# A helical minibinder for neutrophil immunoglobulin-like receptor 1

A surface of strands, loops and exposed side chains poses a chemical problem: a binder must cover its nonpolar patches without stranding the polar and charged groups between them. This site on neutrophil immunoglobulin-like receptor 1 (isoform X1, from Mastomys coucha) mixes aromatic rings and prolines with lysine, glutamine and hydroxyl groups. All structures and binding outcomes here are computed, and none is measured.

Target sequence: MIFTSTAVLCLGLTLGLRSLVLAGDPYSKPRLSVLDSSIVNAGENVTFQCISWQKYDVFILTKEGEPKFSRTLDSQYIFTGHLQAIFSVGPMTPSNSGTFRCYGYYKRNPQKWSMPSDPLEIHVSGEATPSMTQSIAQTLNYMP

Starting binder: PSREARQEELQRNYIFLQIVKRNAKPGNAPRVRRLEREFDEIYDNFDDYSDEEFEDKMEDLQKDMDEVLMD

Folding the sequences together gives this model.
Amino acid sequence: MIFTSTAVLCLGLTLGLRSLVLAGDPYSKPRLSVLDSSIVNAGENVTFQCISWQKYDVFILTKEGEPKFSRTLDSQYIFTGHLQAIFSVGPMTPSNSGTFRCYGYYKRNPQKWSMPSDPLEIHVSGEATPSMTQSIAQTLNYMP
Amino acid sequence: PSREARQEELQRNYIFLQIVKRNAKPGNAPRVRRLEREFDEIYDNFDDYSDEEFEDKMEDLQKDMDEVLMD
Repeated sequence: MIFTSTAVLCLGLTLGLRSLVLAGDPYSKPRLSVLDSSIVNAGENVTFQCISWQKYDVFILTKEGEPKFSRTLDSQYIFTGHLQAIFSVGPMTPSNSGTFRCYGYYKRNPQKWSMPSDPLEIHVSGEATPSMTQSIAQTLNYMP
Repeated sequence: PSREARQEELQRNYIFLQIVKRNAKPGNAPRVRRLEREFDEIYDNFDDYSDEEFEDKMEDLQKDMDEVLMD
């Protein structure tokens, strides 16, 4: 009886430790999401959330193909216990369409970053009527 | 390495440069400005480098940034 109870407690603690170790990779990837819509009109801003259970001090937003695109924000706790950064990017143009990723790092070791988040695709529509009318006029002059 | 791979490596080094700027001691401001010029030269001309030249320049830049950050 006592042995069986001890074995159950040890197993429960071991399972808890294994879950904590698996979730406790100190450089696991954060999650990148769009808080609004991934369908964005030209001239609007996109609000990204980079979020993690890891206690990263800083989050970084990147865009594939744009080496000088970088947004860096200190993390903030939210009431769930996660760390996050909220990035506002814009006003968007169709050239801002593409693939975004985020990373986390600890200030105590700024040379080492997390695994990258999964990529997030953003598509920007150029539907502003004055801009579309101007573009159509240029296209019509260009086409015989 | 593809042109996309060079752009990704440039971006990682640009981000690290921003970290160095944020964390460097005030007395290292001139060194940070030199790092910025070094990055910009590589960035503006990266299509002109051979793969080996590009990697050497990235490695040198990383070493210089590490020295400023660690100082």

The 71-residue binder lays helix 1 across the site, from target P67 to W113 and P110. Helix 2 meets target P67 and K68, and helix 3 reaches target Q111. Each variant is made from, and compared with, the template, meaning the best design so far.

## Q7D/L10E/I15V/Y43S

Binder Q7, L10 and Y43 surround target P67. Y43 also touches target K68, while binder I15 lies against target I60 and W113. The variant is predicted to destabilize the complex and is set aside. It has no reliable placement, so contacts cannot explain the result, though putting acids beside a nonpolar proline while removing an aromatic neighbor is a plausible cost.

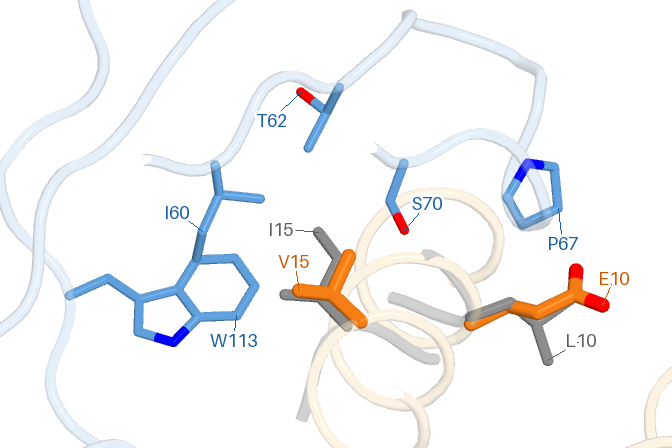
I15V and L10E near target I60, P67 and W113, with old side chains gray, new ones orange and target residues blue. Throughout, dashed lines are the polar contacts of just the one model drawn; a bond that most other predictions lack is treated as absent in the text.

## R12H/F16L/Y43R/D66K

Binder R12 rests on target W113, F16 on target Q111, and Y43 on target P67 and K68. Binder D66 hydrogen-bonds to target Q111. Strong destabilization is predicted, and the template stays. The binding geometry is again uncertain. An arginine near target K68 could be repelled, but no single substitution can be blamed.

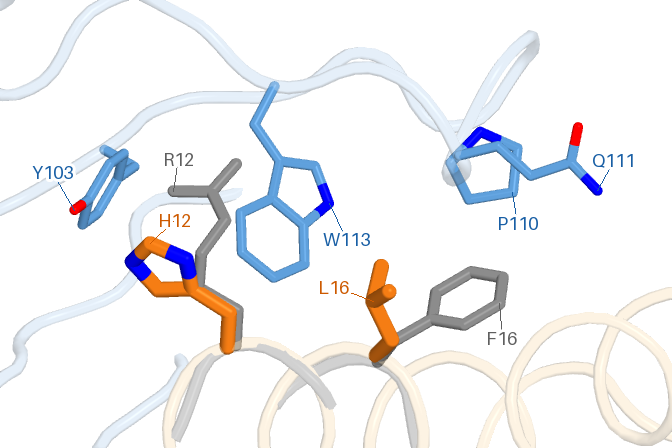
F16L and R12H near target P110, Q111 and W113, with the variant laid onto the earlier design's pose.

## Q7L/Q11T

Binder Q7 touches target P67. Binder Q11 contacts target T62 and P67 and hydrogen-bonds to the backbone of target K63, E66 and F69. The pair is predicted to stabilize the complex and enters the template.

L7 now covers target G65 as well as P67, and T11 keeps the side-chain contacts without the backbone bonds. Nonpolar cover may be worth more here than those bonds, which must compete with water.

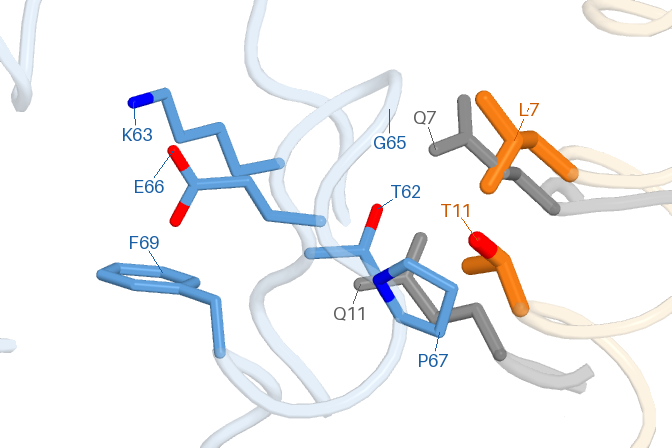
Q11T and Q7L beside target T62, G65, E66 and P67.

## I15L/R22M

In this template, binder I15 sits against target I60, T62 and W113. Binder R22 touches target V58, hydrogen-bonds to T72 and forms a salt bridge with D74. The changes are predicted to destabilize the complex greatly, and neither is kept.

L15 trades target T62 for S70, and M22 finds no lasting partner. Binder I19 also loses target W113, while binder E4 approaches the like-charged target E64. Both the lost polar interactions and leucine's different branching could contribute.

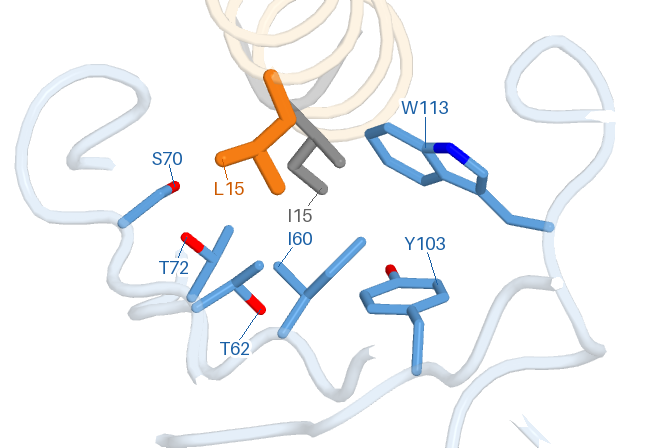
I15L among target I60, T62, S70 and W113.

## D40F/Y43L

Both binder residues engage target K68: D40 through a salt bridge, and Y43 through a contact that extends to target P67. A large predicted destabilization rules this variant out. Its position on the target is unresolved, although leaving the lysine with neither an acid nor this ring is a reasonable suspect.

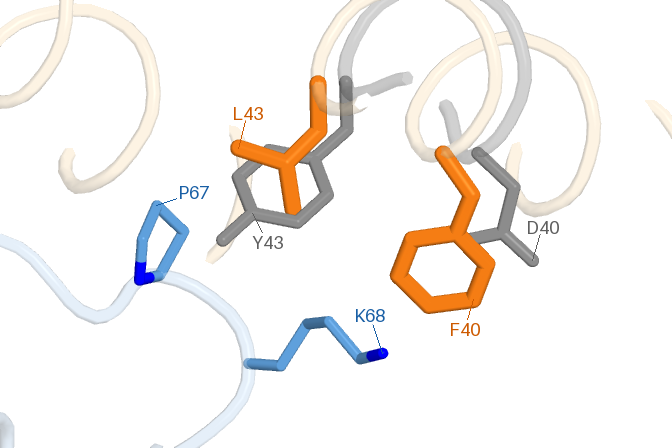
Y43L and D40F near target P67 and K68.

## Y43H/Q62E

Binder Y43 leans on target P67 and K68, whereas binder Q62 has no consistent partner. This variant is predicted to stabilize the complex and becomes the template.

H43 preserves both contacts with a smaller ring, and E62 remains unengaged. Binder R22 gains a contact with target T72, and binder N23 reaches target Y105 and P110, while binder T11 and I15 lose target P67 and I60, respectively. The benefit may come from this reseating of helix 1.

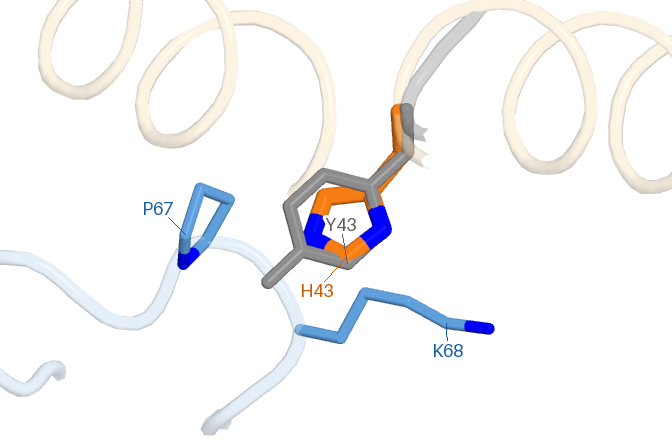
Y43H against target P67 and K68.

## F39W

Binder F39 lies against target K68. On its own, the substitution is predicted to destabilize the complex severely, so phenylalanine stays.

W39 touches target P67 as well as K68, but binder L10 loses P67 and binder H43 loses both. The larger ring appears to displace its neighbors, gaining contact at their expense.

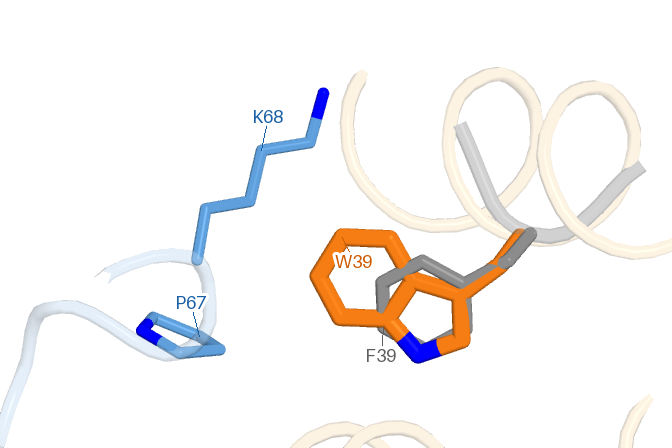
F39W beside target P67 and K68, with the old binder laid onto the new pose.

## D66T

Binder D66 hydrogen-bonds to target Q111. With threonine there, the complex is predicted to be more stable, and the change is adopted.

T66 only grazes target Q111, so the contacts do not explain the gain. Possibly the hydrogen bond never repays the cost of partly stripping water from a carboxylate.

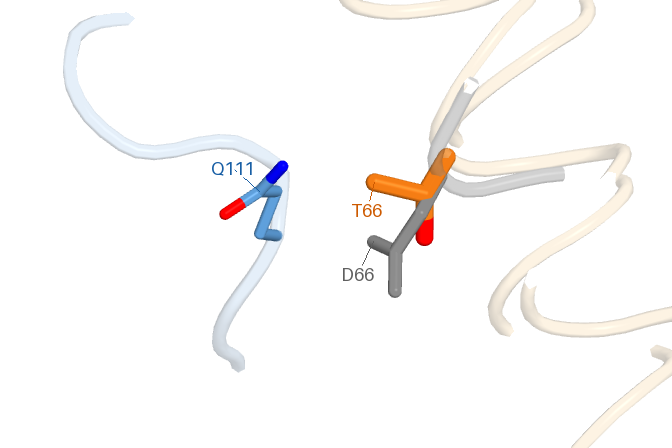
D66T near target Q111.

## E9M/F16Y/N23Q/D47E

Binder F16 now touches target W113, and binder N23 hydrogen-bonds to target Y105 and contacts P110. Binder E9 and D47 have no regular partners. The set is predicted to stabilize the complex and is carried forward whole.

Y16 spans target Q111 and W113. The longer Q23 keeps target P110 and reaches K107, hydrogen-bonding to its backbone. M9 and E47 remain unengaged, and binder L69 loses target Q111. Better reach into the loops may help, as may the greater helix preference of glutamine and glutamate.

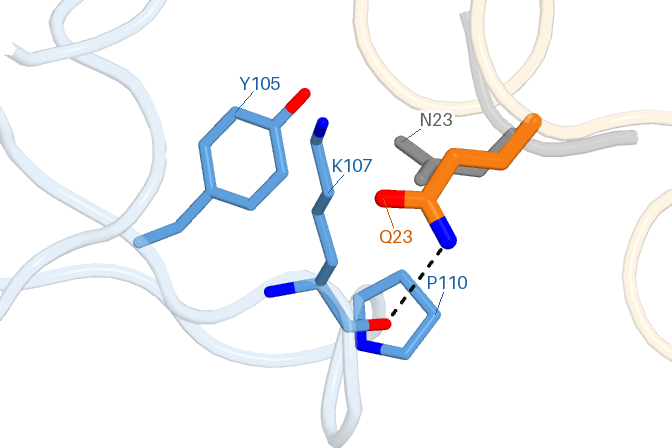
N23Q near target Y105, K107 and P110.

## D40E/H43M

Binder D40 pairs with the charge of target K68, and binder H43 touches target P67 and K68. The prediction is a sharply destabilized complex, leaving the template unchanged.

E40 retains the salt bridge, but M43 contacts only target P67, and helix 1 rearranges its contacts around target I60. Charge pairing alone is evidently insufficient. The acid's length, the ring beside the lysine, or both may matter.

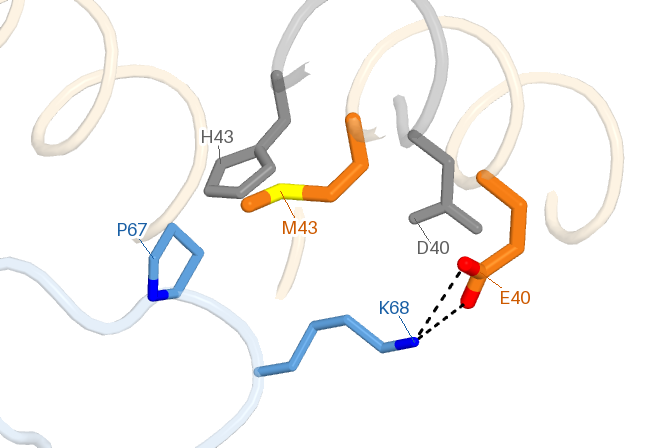
H43M and D40E beside target P67 and K68.

## T11Q/R22K

Binder T11 contacts target T62, while binder R22 touches target T72 and forms a salt bridge with D74. Together the substitutions are predicted to destabilize the complex, and both are dropped.

Q11 regains backbone hydrogen bonds to target K63 and E66 and touches P67. K22 keeps the salt bridge but moves from target T72 to V58. The recovered bonds do not carry the pair, and lysine may be an imperfect substitute for arginine's broad, flat end.

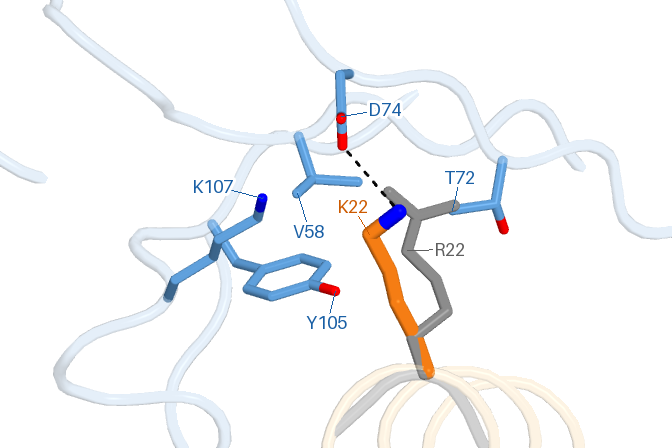
R22K near target V58, T72 and D74, with the old binder laid onto the new pose.

## R22L/M70Y

Binder R22 engages target T72 and D74, and binder M70 rests against target Q111. Modelling predicts that this pair strongly destabilizes the complex, so it is discarded.

Y70 adds a hydrogen bond to target Q111, but L22 hardly reaches target T72 and cannot form a salt bridge. Contacts also shift along helix 1. Leucine probably suits this polar edge poorly, although the tyrosine may share the blame.

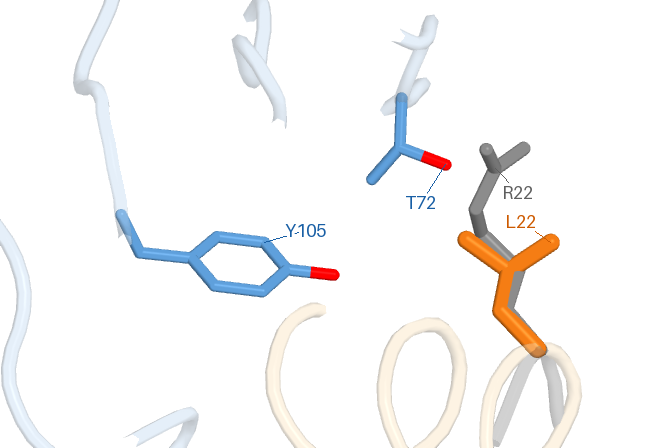
R22L near target T72 and Y105, with the old binder laid onto the new pose.

## L10M/Y14D/I19T/L69W

Binder L10 touches target P67, and binder Y14 covers target P67, K68 and S70. Binder I19 contacts target I60, Y105, P110 and W113, with binder L69 also on P110. These substitutions are predicted to destabilize the complex heavily and go no further.

M10 and W69 keep their partners, but D14 scarcely reaches the surface that the ring covered. T19 hydrogen-bonds to target Y105 and keeps P110 while losing I60 and W113. Binder Y16 also loses target W113, and binder Q23 its backbone bond. Removing the broad tyrosine is a likely, though unisolated, cause.

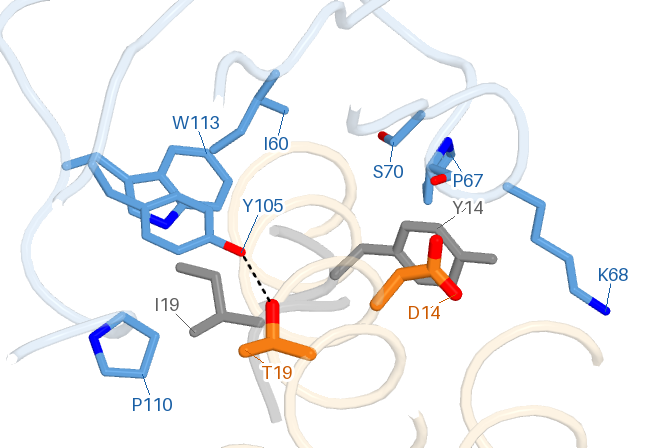
I19T and Y14D near target P67, K68, S70, Y105 and P110.

## I15V/I19V

Binder I15 contacts target T62, Y103 and W113. One helical turn away, binder I19 meets target I60, Y105, P110 and W113. Shortening both is predicted to stabilize the complex, and the valines join the template.

V15 lies against target I60 and W113, while V19 keeps only P110. Binder T11 gains target P67 and W113, and binder E62 hydrogen-bonds to target Q111. Binder Y16 loses target W113, and binder R22 gives up its salt bridge and its packing against target T72. Smaller branched side chains may let the helix settle more favorably. I15V also belongs to the first variant, a reminder that a group's outcome is no verdict on each member.

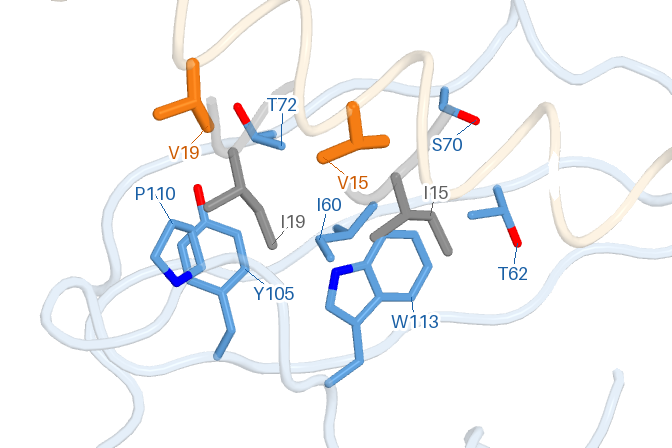
I15V and I19V near target I60, Y105, P110 and W113.

## R12M

Binder R12 lies against target W113. This single substitution is predicted to destabilize the complex markedly, and arginine is retained.

M12 still touches the tryptophan, but the binder shifts. Despite gains elsewhere, binder T11 loses target W113 and binder E62 loses its hydrogen bond to target Q111. Arginine may offer a cation–π attraction to the ring that a neutral chain cannot.

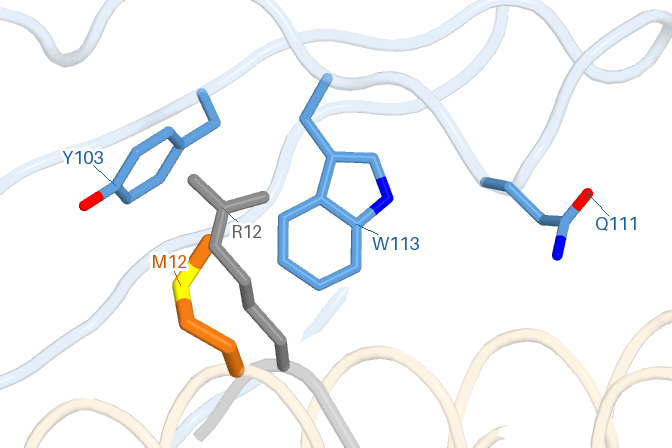
R12M near target Y103, Q111 and W113.

## R12G/F39L

Binder R12 contacts target W113, and binder F39 contacts target K68. Here the complex is predicted to be destabilized, and the template stands.

G12 makes only marginal contact, and L39 no longer holds the lysine. The binder moves, gaining some contacts while its L7, T11 and Y14 lose target G65, W113 and S70, respectively. Loss of arginine and of the ring could both contribute. The contacts do not explain why the penalty is smaller than for R12M alone.

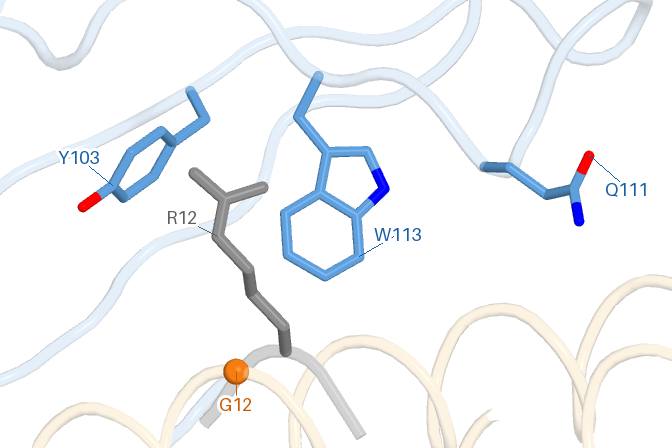
R12G near target Y103, Q111 and W113.

## L7W/E62L

Binder L7 covers target G65 and P67, and binder E62 touches and hydrogen-bonds to target Q111. The variant is predicted to destabilize the complex and is not kept.

W7 reaches the same residues as leucine, while L62 merely brushes target Q111. The added bulk seems to buy little, and the lost hydrogen bond may account for the decline.

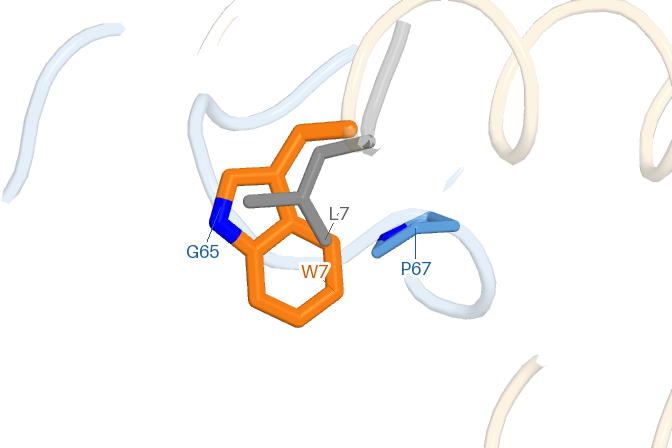
L7W against target G65 and P67.

## The resulting design

The best design is the template established by I15V/I19V. It carries Q7L/E9M/Q11T/I15V/F16Y/I19V/N23Q/Y43H/D47E/Q62E/D66T, has a confidently modelled interface, and is predicted to form a far more stable complex than the starting binder.

Final binder: PSREARLEMLTRNYVYLQVVKRQAKPGNAPRVRRLEREFDEIHDNFEDYSDEEFEDKMEDLEKDMTEVLMD

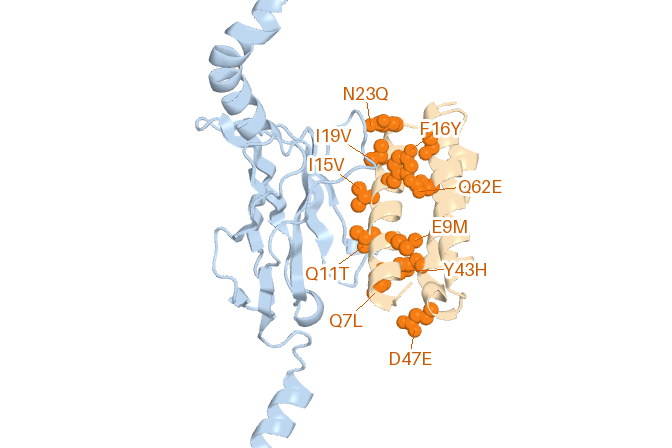
The final complex, with the target pale blue, the binder pale orange and side chains that differ from the start as orange spheres.

## What this target wants

Around target P67 and K68, the predictions favor close cover of moderate size. Binder L7 and L10 provide aliphatic contact with the proline, while the rings of Y14, F39 and H43 flank the lysine and D40 meets its charge. Tryptophan at binder position 39 is disfavored on its own. Acids at 7, 10 or 14 and non-aromatic residues at 43 appear only in destabilizing combinations.

Across target T62, I60, W113 and P110, the predictions favor compact, β-branched side chains: binder T11, V15 and V19. Binder Y16 covers target P110 and Q111. Arginine at binder position 12, against target W113, is clearly preferred over methionine.

At the polar edges, the favored design has binder R22 hydrogen-bonding to target T72 and binder E62 to target Q111. Every variant replacing R22 is predicted to be less stable, though none changes it alone. At binder position 66, threonine is preferred over aspartate despite the lost hydrogen bond. Overall, the predictions argue against adding bulk or a hydrogen bond where it disturbs the fit of neighboring residues.